The starting design is a nanobody modelled against a response regulator from Salinarimonas soli.

Target sequence: MTVTVLFVEDDPDLRDVIAYELDLAGFKVLTAGTGEEALEILRERPGAVDWLFTDIRLPGLIDGWRVADEFRFTYPLRPVIFATGAAQERSRDMIESLFMRKPYRASEIVSAFHVLREGWFSCGDDVEALRHIKQRPLGPKLSWAPPGEEPAVAGWKA

Starting nanobody: QVQLQESGGGSVQAGGSLRLSCVASGSTSGIVDMDWYRQAPGKQRELVAGISSSGSTTYGDFVKGRFTISRDNAKNTVYLQMDSLKPEDTAVYYCAALEELGPLLFLGYWGHGTQVTVSS

Computed backbone of the complex, before any changes:
Amino acid sequence: MTVTVLFVEDDPDLRDVIAYELDLAGFKVLTAGTGEEALEILRERPGAVDWLFTDIRLPGLIDGWRVADEFRFTYPLRPVIFATGAAQERSRDMIESLFMRKPYRASEIVSAFHVLREGWFSCGDDVEALRHIKQRPLGPKLSWAPPGEEPAVAGWKA
Amino acid sequence: QVQLQESGGGSVQAGGSLRLSCVASGSTSGIVDMDWYRQAPGKQRELVAGISSSGSTTYGDFVKGRFTISRDNAKNTVYLQMDSLKPEDTAVYYCAALEELGPLLFLGYWGHGTQVTVSS
Repeated sequence: MTVTVLFVEDDPDLRDVIAYELDLAGFKVLTAGTGEEALEILRERPGAVDWLFTDIRLPGLIDGWRVADEFRFTYPLRPVIFATGAAQERSRDMIESLFMRKPYRASEIVSAFHVLREGWFSCGDDVEALRHIKQRPLGPKLSWAPPGEEPAVAGWKA
Repeated sequence: QVQLQESGGGSVQAGGSLRLSCVASGSTSGIVDMDWYRQAPGKQRELVAGISSSGSTTYGDFVKGRFTISRDNAKNTVYLQMDSLKPEDTAVYYCAALEELGPLLFLGYWGHGTQVTVSS
């Protein structure tokens, strides 16, 4: 079973390298260079994206927080991973969230994604996938259910 | 998992001092960064200070040497010493922590906040 990742990254060289390495590691990768493009993919391919991996800062009017809000509103139990360069970027985080700290190399992202996949297995049943992540056998337990079980959109006022 | 509890907030006159504490409990061995954020009514939350497990510190630009973050690893506690307080420092102060789950992969946690009020 293959996990489909929507990877939102505005640097085309970095986007291509990381997408290639994730594909070699057994992930299906959809890419977007802007928040607007990411939202279009989410709307055009309902249910197709298992994980969102996005920069917080994106060009244009739609940042990574807005992309995550739209994704979580529809799929509140699917993982979101934010790429962040500074602690100040977490200031809009309203729930417990997963982060990848920049700068990073493709190999470090692949390693992190293996950790996440071991705690979660891709299937057609989102409830079953959540149970496996919460019971991750080889690493720290992960919980990405929002605090209070609410979508991030509801907390988007900050 | 990890729970964070802030304490030490309160009311003080301008020019005064407060010391905030944040205790981490639960499965704390993976905690690598602990930070203080603040949020005033109607404003976005902003970074005040951060400290890594190795003791490296960062501060928000508005701090200008008035605050000092420190960490007691034996007590799983981070402190924020706030001196020369100004009315503009009035806010709810939140503790935050990052747990390392794998290479560069982190899970973020938030405390419930403690009120700091600085009167003129």

Its CDR3 lies along a target strand, pairing backbones with target Ser97, Phe99 and Arg101. Binder Tyr37, Arg45 and Leu47 meet target Ala87, Gln88 and Ser91, while binder Asp33 and Asp35 form salt bridges with target Arg101 and Arg90, respectively.

All structures are predictions, and each effect comes from comparing computed interfaces, without any measurement. Mutations are always in the binder, whose numbering is sequential. The starting design is the first running best.

## Design 1

What happens with L98V and L101N, given that binder Leu98 rests on target Arg90 and Phe99, while binder Leu101 only grazes the target?

Result: The modelled interaction gets much weaker. No reliable pose emerges, leaving the cause unclear.

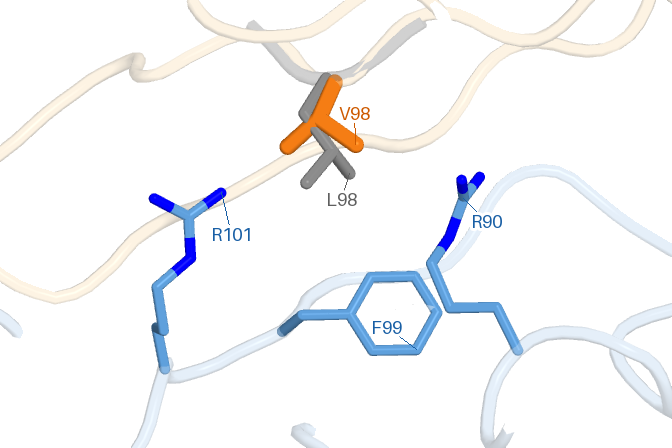
L98V is overlaid on the earlier pose near target Arg90, Phe99 and Arg101, with the old side chain gray, the new orange and the target blue. The close-ups each come from a single predicted structure, whose polar contacts are dashed; the discussion ignores those that don't recur across predictions.

## Design 2

How does D33G fare, removing the binder's salt bridge to target Arg101?

Result: The predicted effect is about neutral, and the mutation is not kept. Gly33 makes no lasting contact and the pose differs. The bridge seems dispensable.

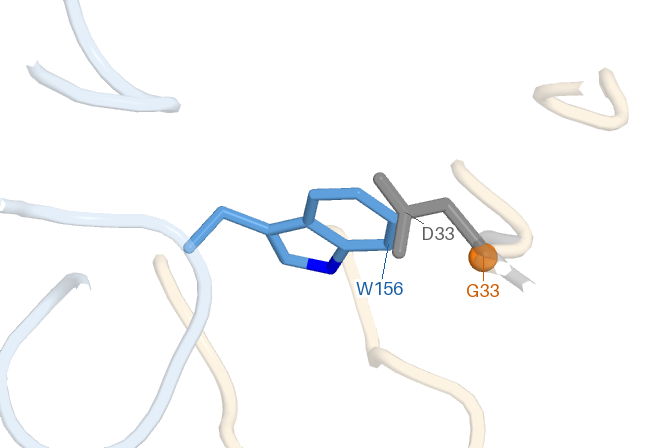
D33G appears near target Trp156, with the old binder overlaid on the new pose.

## Design 3

Binder Gly102 has no stable contact, while binder Leu104 touches target Tyr104 and Glu108 and pairs backbones with target Arg101. What do G102L and L104G do?

Result: The modelled interaction gets much stronger, making this the running best. The pose shifts, Leu102 packs against target Ala112 and Val115, and Gly104 only brushes the target. New hydrophobic contact and reduced crowding may both contribute.

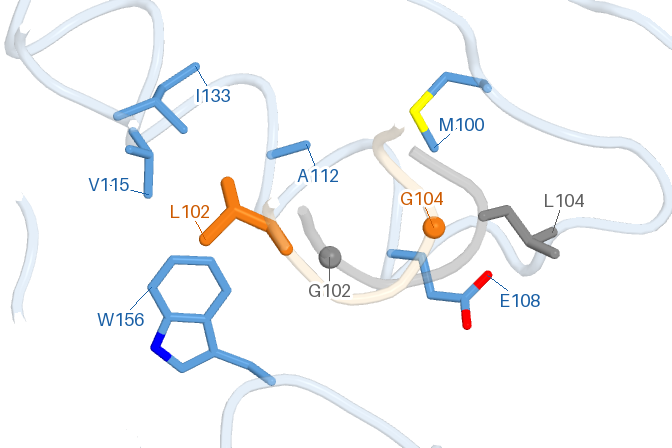
G102L and L104G appear near target Glu108, Ala112 and Val115, with the old binder overlaid on the new pose.

## Design 4

What follows from L98G, where the binder's leucine lies against target Arg90, Phe99 and Arg101?

Result: The predicted effect is strongly negative. Gly98 holds no contact, and the shifted binder loses framework hydrogen bonds to target Ala87 and Ser91. The leucine probably helps seat the neighbouring framework.

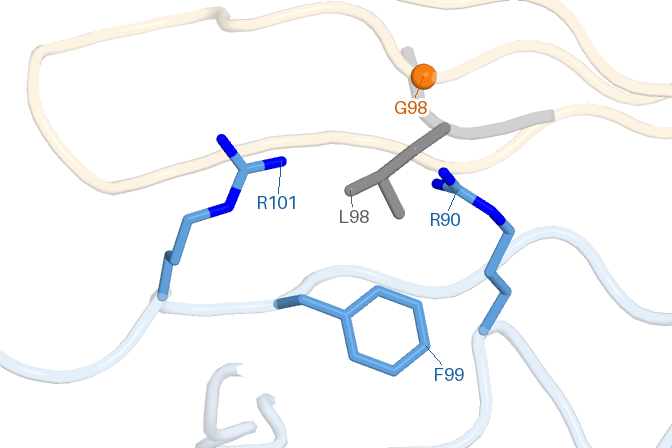
L98G is shown with target Arg90, Phe99 and Arg101.

## Design 5

Binder Leu105 contacts target Leu98, Met100 and Ala112, and binder Leu107 contacts target Glu96 and Ser97. How do L105M and L107I compare?

Result: The modelled interaction weakens. Met105 reaches further, to target Ile81, Phe113 and Leu130, but leaves target Leu98, while Ile107 leaves target Ser97. Shape may matter more than reach, though either mutation could be responsible.

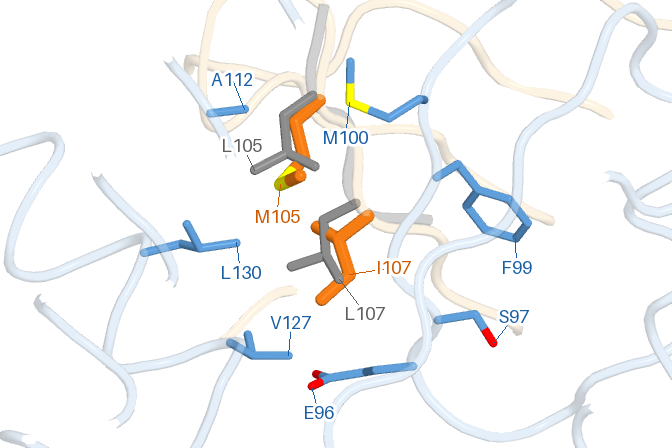
L105M and L107I are shown with target Glu96, Ser97, Met100 and Ala112.

## Design 6

What about L101F and G108F, where binder Leu101 skims target Leu98 and Leu130, and binder Gly108 pairs backbones with target Ser97?

Result: A large negative effect is predicted, with no dependable pose. Either ring might crowd the interface, but no contacts are available to confirm this.

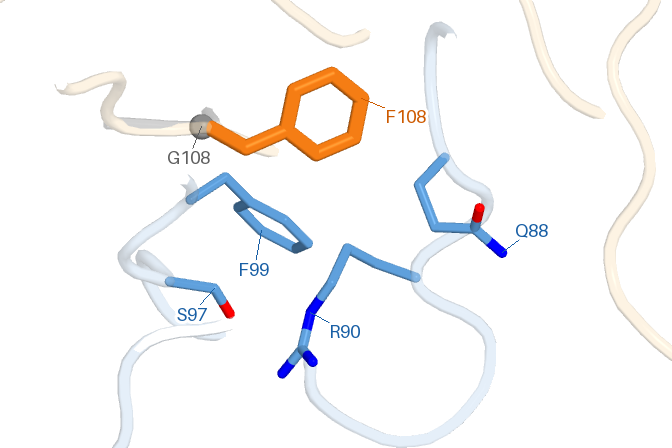
G108F is shown with target Gln88, Arg90, Ser97 and Phe99.

## Design 7

Binder Phe106 pairs backbones with target Phe99 and leans on target Arg101. What does F106S change?

Result: The modelled interaction strengthens, and this becomes the running best. Ser106 keeps the backbone bond, while both the packing on target Arg101 and binder Asp33's bridge to it disappear. A small polar residue may sit more easily here, but the contacts do not explain the gain.

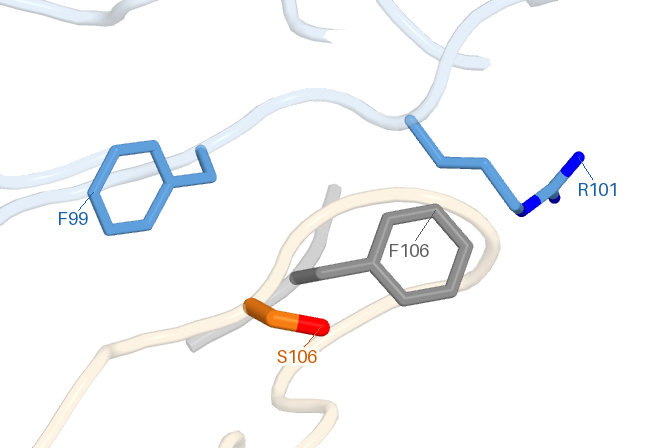
F106S is shown with target Phe99 and Arg101.

## Design 8

Binder Glu99 bridges to target Arg131 and Lys134, binder Leu102 touches target Ala112 and Val115, and binder Leu107 covers target Glu96 to Leu98. What comes of E99D, L102F and L107V?

Result: The modelled interaction gets far weaker. In a shifted pose, Asp99 loses both bridges and Val107 barely reaches the strand, while Phe102 still meets the helix. The two shortened side chains are plausible causes, though neither is tested alone.

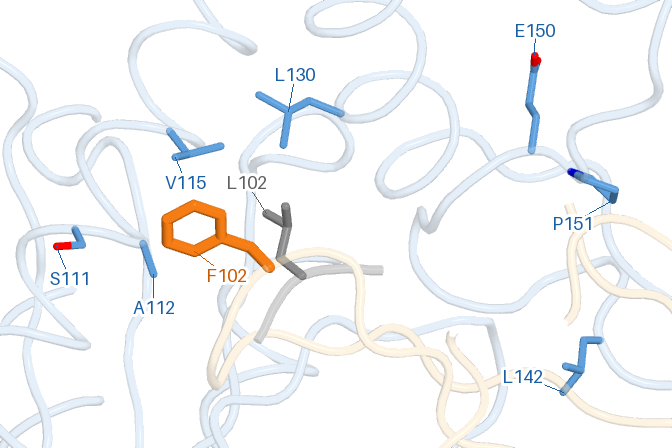
L102F is shown with target Ser111, Ala112 and Val115.

## Design 9

What do V32I, Y59N and G108S bring, when binder Val32 and Tyr59 lack steady contacts and binder Gly108 pairs backbones with target Ser97?

Result: The predicted effect is positive, and all three enter the running best. Ser108 keeps the pairing, adds a hydrogen bond to target Ser97's backbone and touches target Phe99. Ile32 and Asn59 still lack steady contacts, so serine is the likeliest contributor, though this design cannot establish that.

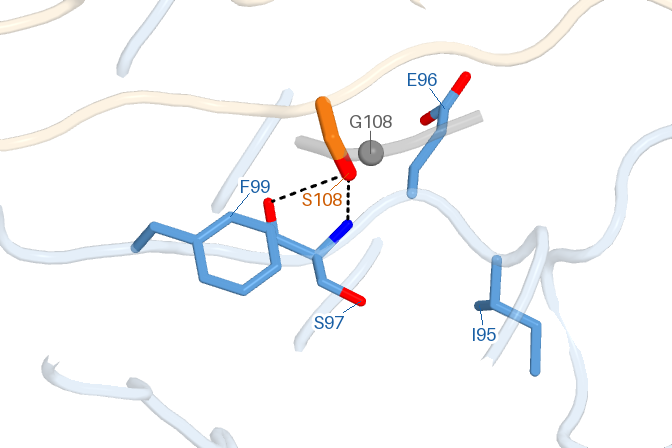
G108S is shown with target Ile95, Glu96, Ser97 and Phe99.

## Design 10

Binder Ser106 meets the target through a backbone bond to Phe99. How does S106R fare?

Result: The modelled interaction weakens sharply. Arg106 gains a salt bridge with target Glu89 but lies close to the positive target Arg101. The pose shifts and binder Tyr37 loses target Ala87 and Ser91. Repulsion and bulk probably outweigh the new bridge.

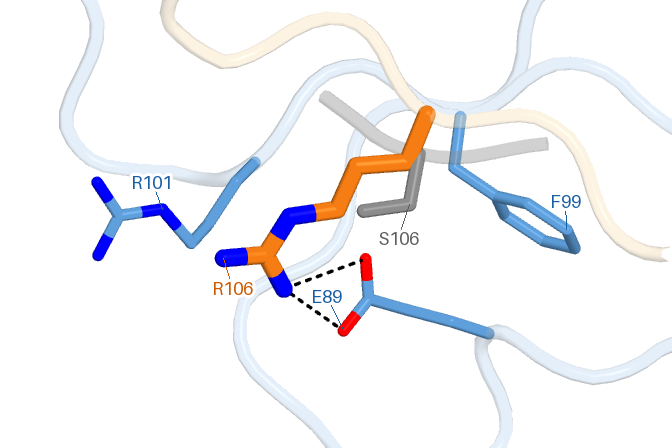
S106R appears near target Glu89, Phe99 and Arg101, with the old binder overlaid on the new pose.

## Design 11

What does G104W do where the binder's glycine pairs backbones with target Arg101?

Result: The predicted effect is heavily negative. Trp104 keeps the bond and touches target Met100, Glu108 and Trp144, yet binder Tyr37 loses its hold on target Ala87 and Ser91. Accommodating the ring seems to displace the binder.

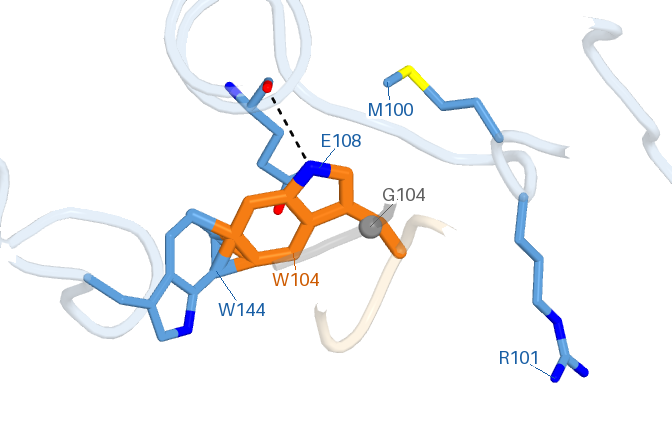
G104W is shown with target Met100, Arg101, Glu108 and Trp144.

## Design 12

Binder Gly104 bonds to target Arg101, and binder Leu105 nestles against target Leu98, Met100 and Ala112. What happens with G104R and L105V?

Result: The modelled interaction is much weaker, and no trustworthy pose forms. Crowding by arginine, valine's shorter reach, or both could be responsible.

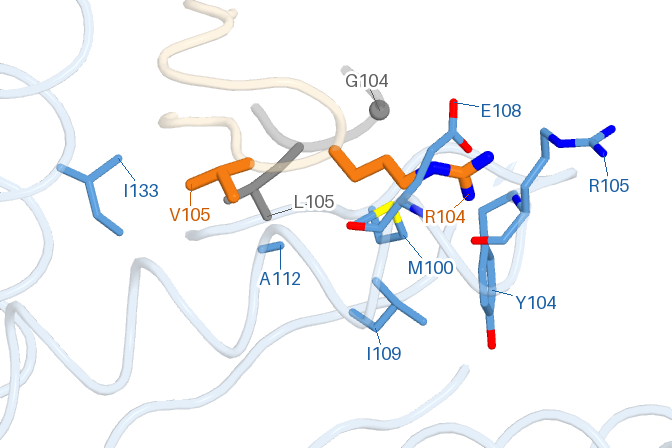
G104R and L105V are overlaid on the earlier pose near target Met100, Glu108 and Ala112.

## Design 13

What is the effect of L105S alone, at the binder's contact with target Leu98, Met100 and Ala112?

Result: It is predicted to be strongly negative, with no settled pose. A small polar serine presumably leaves this hydrophobic patch unfilled, suggesting that leucine is an anchor.

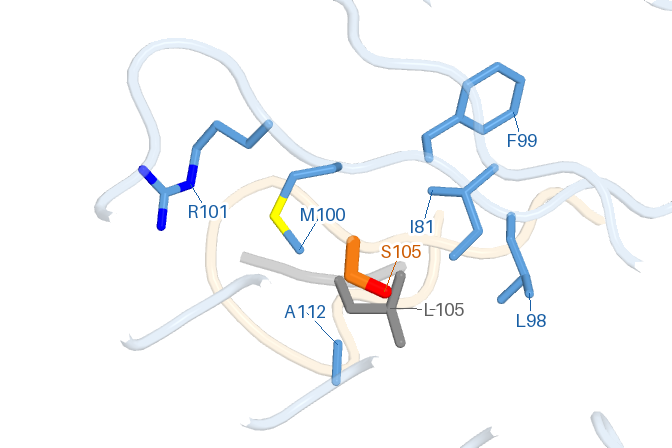
L105S is overlaid on the earlier pose near target Leu98, Met100 and Ala112.

## Design 14

Binder Leu102 rests on target Ala112 and Val115, and binder Gly104 pairs with target Arg101. How do L102I and G104L fare?

Result: The modelled interaction gets considerably weaker. Ile102 keeps the same partners and Leu104 regains target Tyr104 and Glu108, but the pose shifts and binder Arg45 loses backbone bonds to target Gln88 and Ser91. As with tryptophan, bulk at binder position 104 is suspect, although isoleucine may contribute.

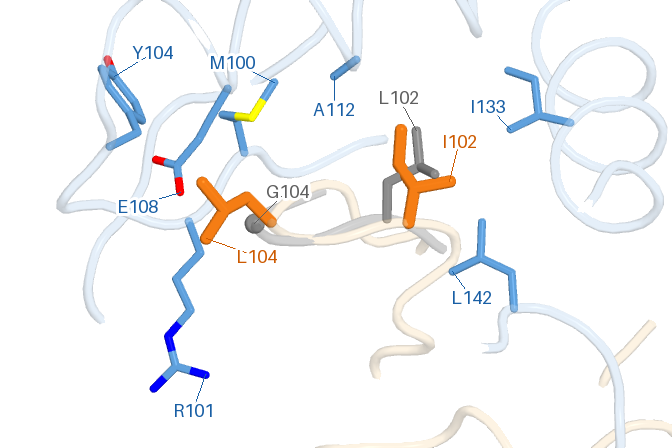
L102I and G104L appear near target Tyr104, Glu108 and Ala112, with the old binder overlaid on the new pose.

## Design 15

Binder Ser108 bonds twice to target Ser97 and touches target Phe99. What does reverting it with S108G do?

Result: The predicted effect is negative. Gly108 retains only the backbone pairing. This isolates serine's contribution, which probably comes from its extra hydrogen bond and packing.

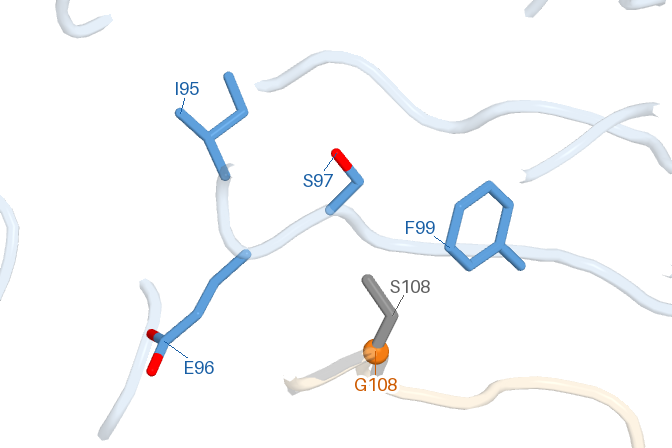
S108G is shown with target Ile95, Glu96, Ser97 and Phe99.

## Design 16

Binder Leu98 touches target Arg90, binder Leu105 covers target Leu98, Met100 and Ala112, and binder Ser106 pairs with target Phe99. What follows from L98Y, L105F and S106G?

Result: The modelled interaction weakens greatly. Tyr98 adds target Phe99, Phe105 adds target Ile81, and Gly106 keeps its pairing, but binder Tyr37 and Arg45 lose contacts as the pose shifts. Larger rings or a looser backbone could be the cause.

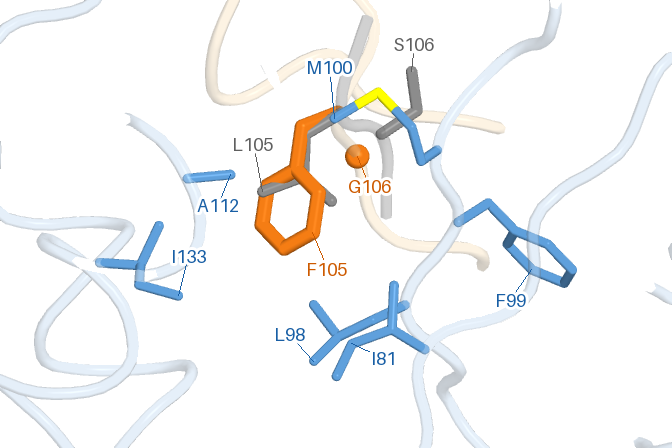
L105F and S106G are shown with target Ile81, Leu98, Phe99, Met100 and Ala112.

## The overall best

Design 9 is the overall best, carrying V32I, Y59N, G102L, L104G, F106S and G108S. Its modelled interaction is much stronger than the starting design's, and its interface is confidently predicted.

Final sequence: QVQLQESGGGSVQAGGSLRLSCVASGSTSGIIDMDWYRQAPGKQRELVAGISSSGSTTNGDFVKGRFTISRDNAKNTVYLQMDSLKPEDTAVYYCAALEELLPGLSLSYWGHGTQVTVSS

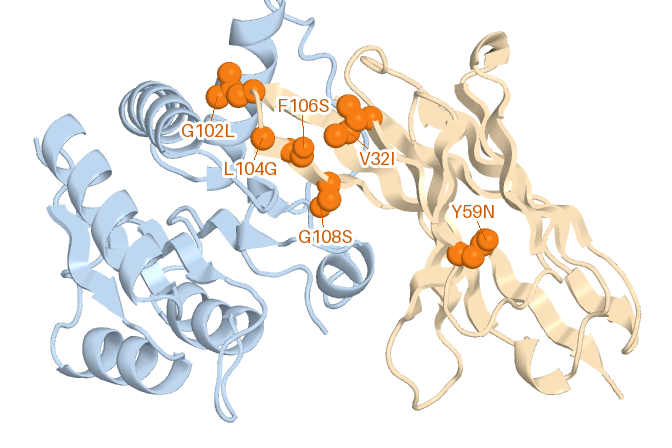
The final complex has the target in pale blue, the binder in pale orange and the changed side chains as orange spheres.

## What this target wants

The predictions favor a CDR3 that pairs with the target strand, with binder positions 104, 106 and 108 bonding to target Arg101, Phe99 and Ser97, respectively. Small residues do best there: glycine at 104 and serine at 106 and 108.

They also favor binder leucines at 98, against target Arg90, and at 105, against target Leu98, Met100 and Ala112. Binder Leu102 on target Ala112 and Val115, Leu107 along the strand, and Glu99 bridging to target Lys134 belong to the best design, but were changed only in combinations.

Binder Tyr37 and Arg45 are best left seated against target Ala87 to Ser91, with binder Asp35 bridging to target Arg90. The predictions argue against bulk at binder position 104, arginine at 106, stripping the leucine from 98 or 105, and new contacts gained at the cost of that framework seating.